# Fitting a minibinder to an archaemetzincin metalloprotease

An exposed strand edge offers backbone hydrogen bonds, but a partner can use them only if its side chains suit the surroundings. On this archaemetzincin family Zn-dependent metalloprotease from Nitrospirota, those surroundings mix acidic residues and histidines with nonpolar surface and a basic helix. A binder has to accommodate them all at once.

Target sequence: MLKKILIIPIGDIDQYILHSISQKLEKTFHDKLEIGKKIQLPQDSYDSDRKQYNSSIILQNIKPIKPTNVDLILGITDVDLFVPELNFVFGEADVSSGITIISLLRLKPEFYGETPDMKLFLERAEKEAIHELGHAYWLGHCTNPNCIMYFSNTIYDTDIKGSGFCRKCRRLLGYF

Starting binder, 68 residues: MDLKGMSPQEMLRLLALDEVKQKGLPPPVFYSIDLAADAQNDRILHAHQERVLAQLDKEEAEAEAENV

The binder's first helix covers target W138 and L172, its short strand pairs with target F90 to A93, and its second helix runs past target H141 toward R171. All structures and outcomes here are computed, and none has been checked by experiment. Each variant is compared with the parent sequence, the best design up to that point, and replacements always refer to the binder.

## 1. L12V

What does L12V do to the interaction with the target?

Prediction: Nothing notable; the interaction holds. Leucine in the first helix rests against target W138 and L172, which the shorter valine only grazes. Binder Q9 also loses its hydrogen bonds to the target backbone. These losses appear tolerable, but with no gain, L12 stays.

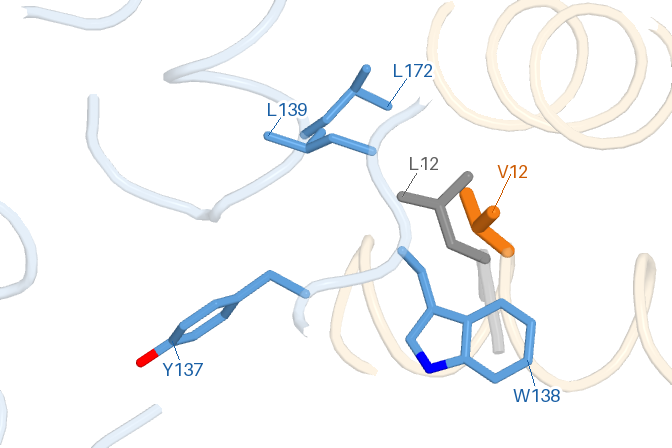
L12V near target W138 and L172, with the old side chain gray, the new one orange and target residues blue. Each close-up shows one of several predicted models, with close polar atoms joined by dashes; a bond that most other predictions lack is treated as absent in the text.

## 2. A16D/S32E

Is binding gained or reduced with A16D/S32E?

Prediction: Reduced, with no reliable pose. In the parent sequence, A16 lies against target W138, and strand residue S32 hydrogen bonds to target E132. An acid could be unwelcome beside either the aromatic ring or the glutamate, so the cause is unresolved. Neither replacement is kept.

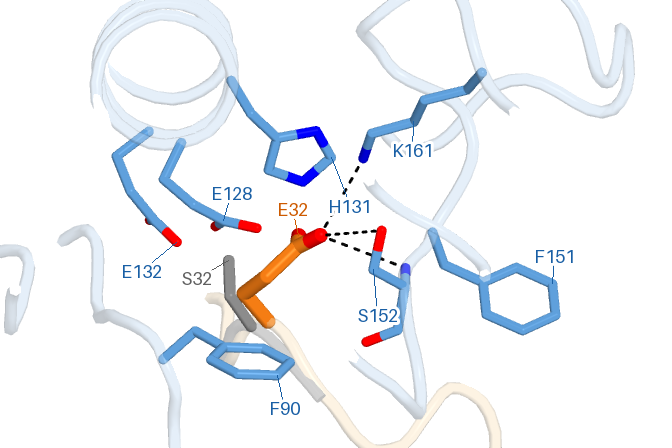
S32E with target F90, E128, H131 and E132.

## 3. D38E

Suppose D38E is introduced. What happens to binding?

Prediction: It probably weakens. D38, in the second helix, sits against target H141, and the glutamate variant cannot be placed with confidence. The charge is unchanged, which suggests that the extra methylene is hard to accommodate. D38 remains.

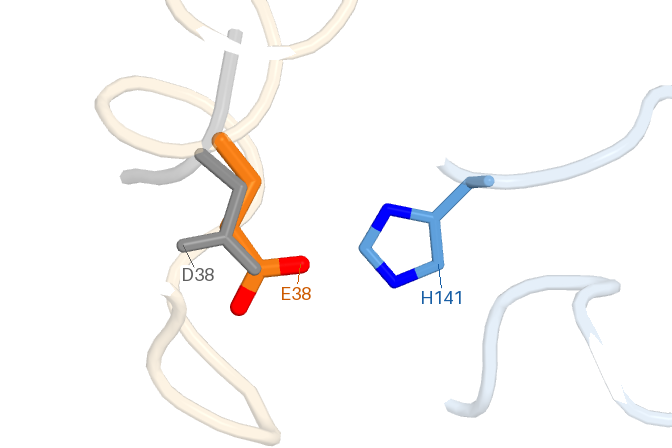
D38E beside target H141.

## 4. F30Y/I33R

How is binding affected by F30Y/I33R?

Prediction: Positively. Tyrosine preserves the strand's backbone bond to target A93 and the ring's contacts with V95, H135 and H141, though not G140. In the following loop, arginine gives up isoleucine's contacts with target V89 and N153 but hydrogen bonds to N87 and the F88 backbone. Those bonds may help, although either replacement could be responsible. Both enter the parent sequence.

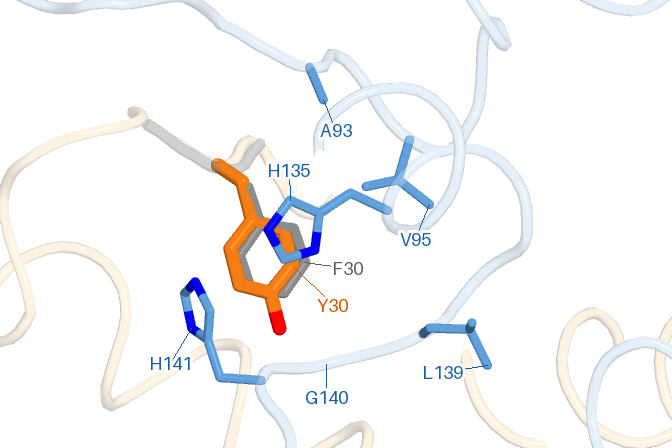
F30Y among target V95, H135 and H141.

## 5. R13A/Y30A

Is the R13A/Y30A variant predicted to bind more strongly?

Prediction: No, it appears to bind far more weakly, and no dependable pose emerges. Alanine removes both the long R13 side chain from target W138 and the Y30 ring from V95, H135 and H141. Lost packing is a plausible cause at either site. The parent sequence stands.

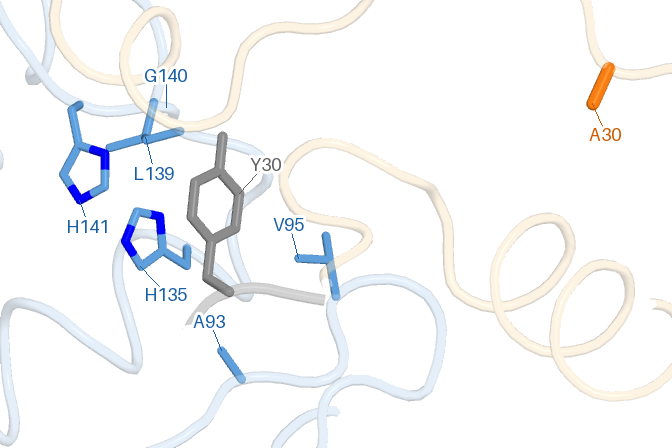
Y30A laid onto the parent's pose, near target V95, H135 and H141.

## 6. L17F/S32A

What does L17F/S32A do to the interaction?

Prediction: It loosens it. Despite its size, phenylalanine only brushes target W138, where the first helix's L17 fits closely. A32 keeps the backbone bond to target G91 but loses the one to F90 and has no hydroxyl for E132. Either loss could matter, and the pair is dropped.

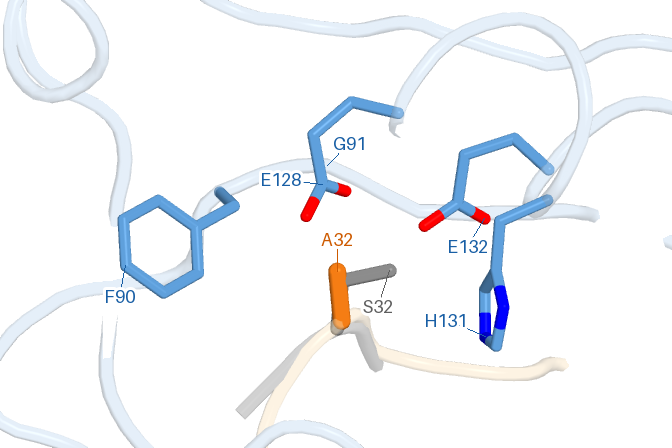
S32A with target F90, G91 and E132.

## 7. Y30D/D57Q

Is binding gained or reduced with Y30D/D57Q?

Prediction: Greatly reduced, with no credible pose. Aspartate puts a small charged group where a ring lay against target V95 and H135. Glutamine neutralizes the second helix's D57, which forms a salt bridge with target R171. Both are plausible liabilities, and neither is retained.

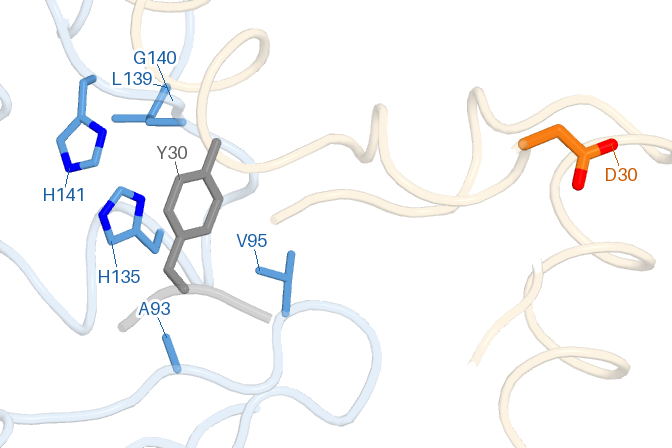
Y30D superimposed on the parent's pose, with target V95, H135 and H141.

## 8. L45R

Suppose the binder carries L45R. How does its binding change?

Prediction: Probably very little. L45, in the second helix, touches target W138 and G140. Arginine keeps only G140, and binder L17 also slips off W138. The contacts do not show why these losses cost so little. L45 stays.

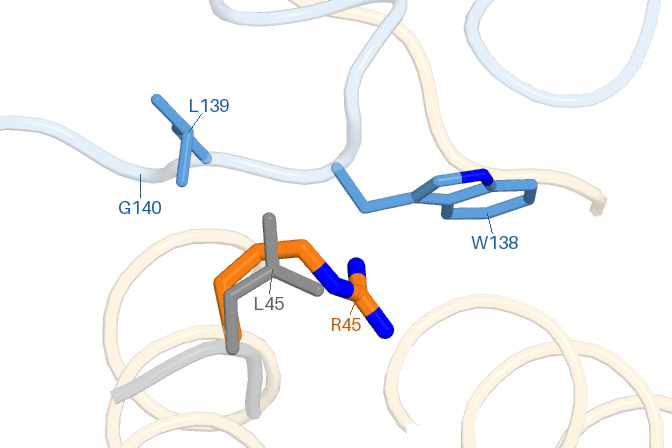
L45R alongside target W138, L139 and G140.

## 9. D42E/E50R

How is binding affected by D42E/E50R?

Prediction: It isn't, really. E42 preserves aspartate's hydrogen bonds to the side chain and backbone of target H141 and also touches G140. Farther along the second helix, E50 only skims target K168, and arginine finds no lasting partner. Keeping the H141 bonds while giving up a marginal contact may explain the tie. The parent sequence is unchanged.

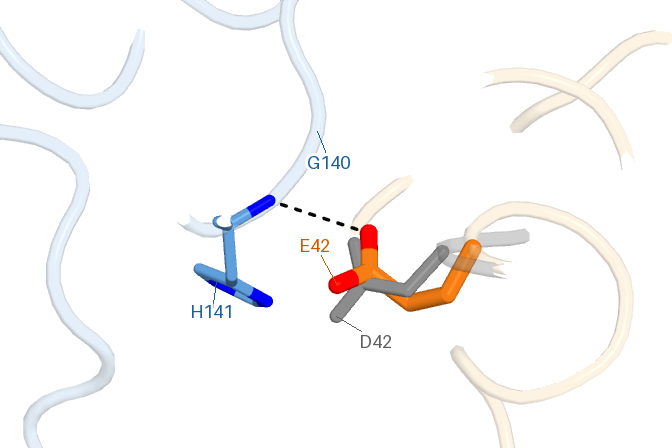
D42E next to target G140 and H141.

## 10. S32R

Is the S32R variant predicted to bind more strongly?

Prediction: No, it appears much weaker and has no trustworthy pose. Arginine might seem a natural partner for target E132, but serine sits where the strand lies close against target F90 and G91. A long side chain probably does not fit, consistent with the earlier glutamate variant. S32 is retained.

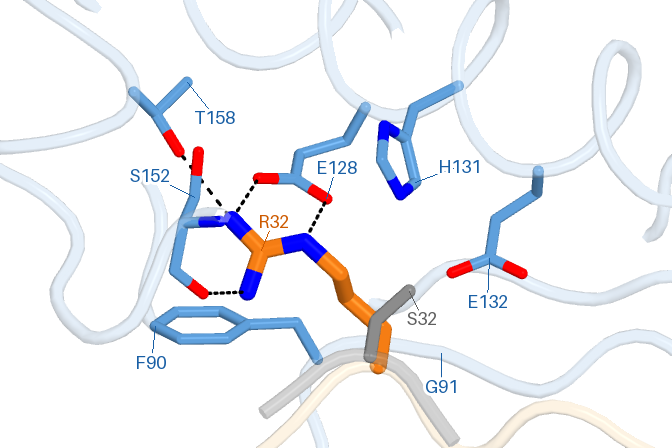
S32R amid target F90, G91, E128 and E132.

## 11. R33F

What does R33F do to the interaction?

Prediction: It tightens it. Phenylalanine gives up arginine's hydrogen bonds to target N87 and F88, stays against F90, and reaches E128 and the stretch from S152 to I155. Engaging this additional surface seems to be worth more than the lost bonds. F33 joins the parent sequence.

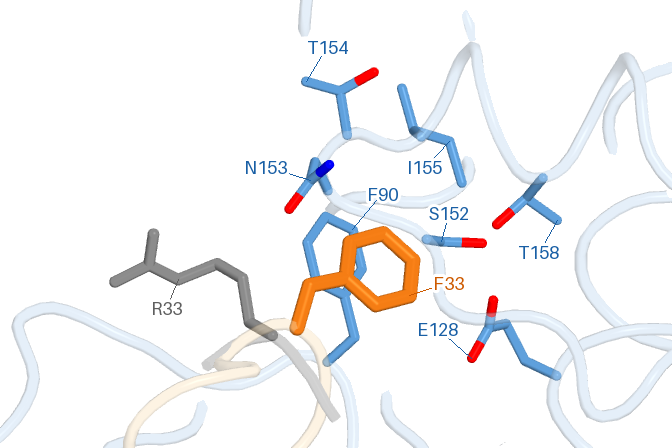
R33F with target F90, E128 and S152 to I155.

## 12. R13K/L35S

Is binding gained or reduced with R13K/L35S?

Prediction: Reduced. Lysine still lies against target W138, but serine at the start of the second helix loses leucine's hold on F151. That missing nonpolar contact is a reasonable suspect, though binder L12 also leaves W138 and the replacements are not separated. Both are set aside.

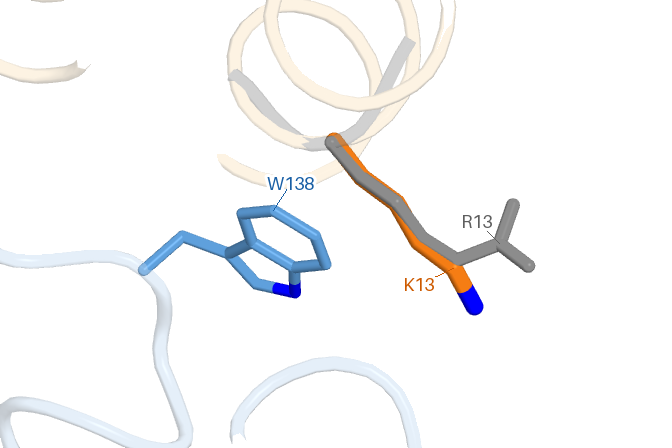
R13K beside target W138.

## 13. L56M/D57H

Suppose L56M/D57H is introduced. What happens to binding?

Prediction: It probably weakens a great deal. Methionine reaches target R171 and Y175, where leucine only grazes R171. Histidine, however, loses the D57 salt bridge and has no stable target contact. Both variants lacking D57 fare poorly, which implicates that charge pair, although each carries another replacement. L56 and D57 remain.

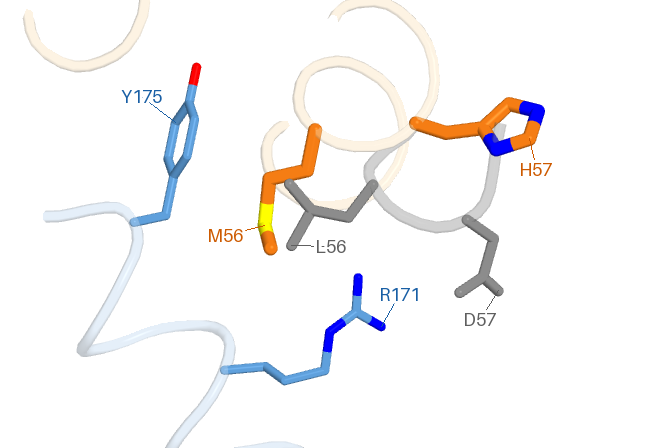
L56M/D57H near target R171 and Y175.

## 14. Y30F/Q49M

How is binding affected by Y30F/Q49M?

Prediction: Negatively. F30 keeps tyrosine's contacts and regains target G140. In the second helix, M49 touches target L139 and L172 but cannot make glutamine's hydrogen bond to the G140 backbone. The loss of that bond, or of the tyrosine hydroxyl, could be the cause. Neither replacement carries forward.

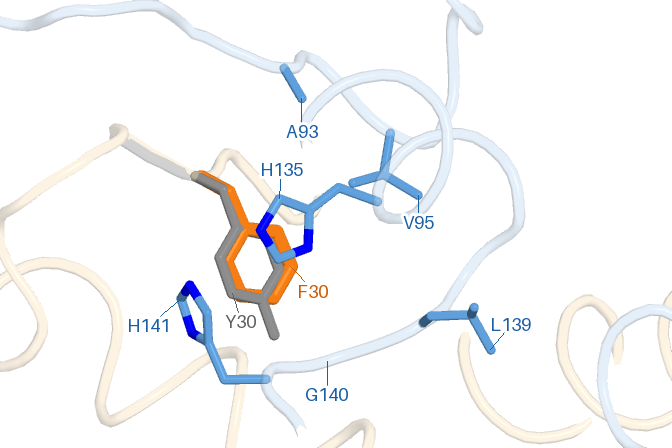
Y30F with target V95, H135, G140 and H141.

## 15. L45M

Is the L45M variant predicted to bind more strongly?

Prediction: No, it appears to bind more weakly. Methionine touches target W138 and G140 just as leucine does, while binder S32 loses some packing against G91. The contacts do not explain why this conservative change fares worse than arginine. L45 stays.

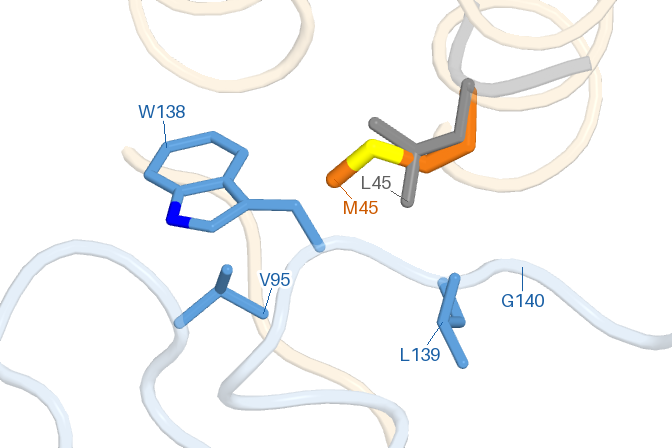
L45M near target W138 and G140.

## 16. D34L/V52L

What does D34L/V52L do to the interaction?

Prediction: It loosens it sharply, leaving no convincing pose. Loop residue D34 touches target L86, and V52 in the second helix touches L172. Leucine looks suitable for both partners, but it could crowd the helix contact or disturb the loop. The parent sequence is kept.

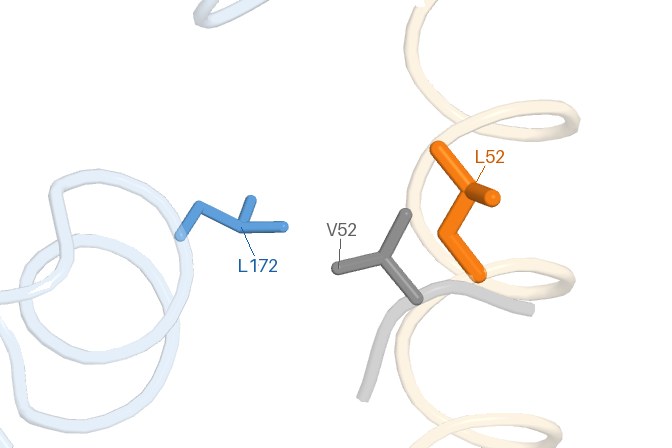
V52L beside target L172.

## 17. F33G/H46Q

Is binding gained or reduced with F33G/H46Q?

Prediction: Gained, by a large margin. Glycine surrenders the ring's packing and forms a backbone hydrogen bond with target S152. Binder L35 gains a backbone bond to target N153, and S32 switches from E132 to E128. In the second helix, Q46 preserves histidine's bond to the target H141 backbone. Glycine's flexibility may let the loop settle closer, but glutamine's share cannot be separated. Both are kept.

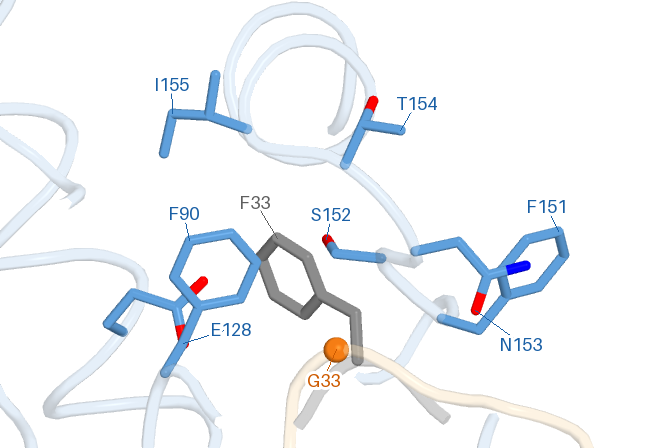
F33G with target F90, E128, S152 and N153.

## What this target asks of a binder

The best design carries F30Y/I33G/H46Q. It is predicted to bind far better than the starting binder, with a confidently modelled interface.

Final sequence: MDLKGMSPQEMLRLLALDEVKQKGLPPPVYYSGDLAADAQNDRILQAHQERVLAQLDKEEAEAEAENV

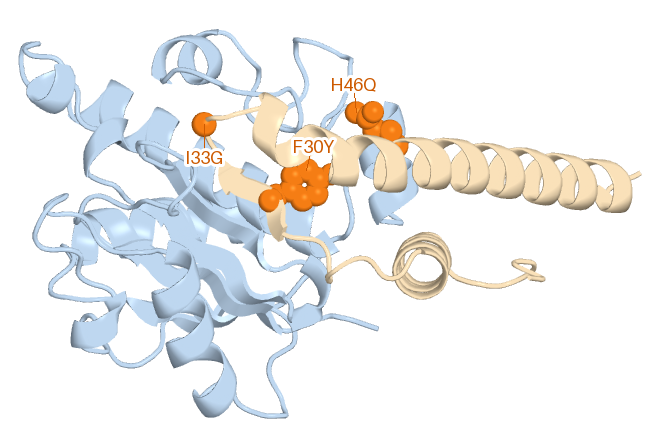
The final complex, with the target pale blue, the binder pale orange and side chains that differ from the start as orange spheres.

The predictions favor a strand paired with target F90 to A93, carrying an aromatic ring at binder position 30 and a small serine at 32 that can reach a target glutamate. At 33, phenylalanine improves on arginine, and glycine, alongside Q46, does better still. Both engage the target's S152 loop, suggesting that reaching it matters more than side-chain size.

Along the helices, the favored design covers target W138 and L172 with binder L12, R13, A16, L17, L45 and V52, and target F151 with L35. It places the short D38 against target H141, uses D42, Q46 and Q49 to hydrogen bond to G140 and H141, and pairs D57 and E60 with R171.

The clearest replacements to avoid are S32R, D38E and L45M, each predicted to weaken binding alone. Paired replacements also argue, less directly, against removing the ring at 30, the leucine at 35 or the acid at 57.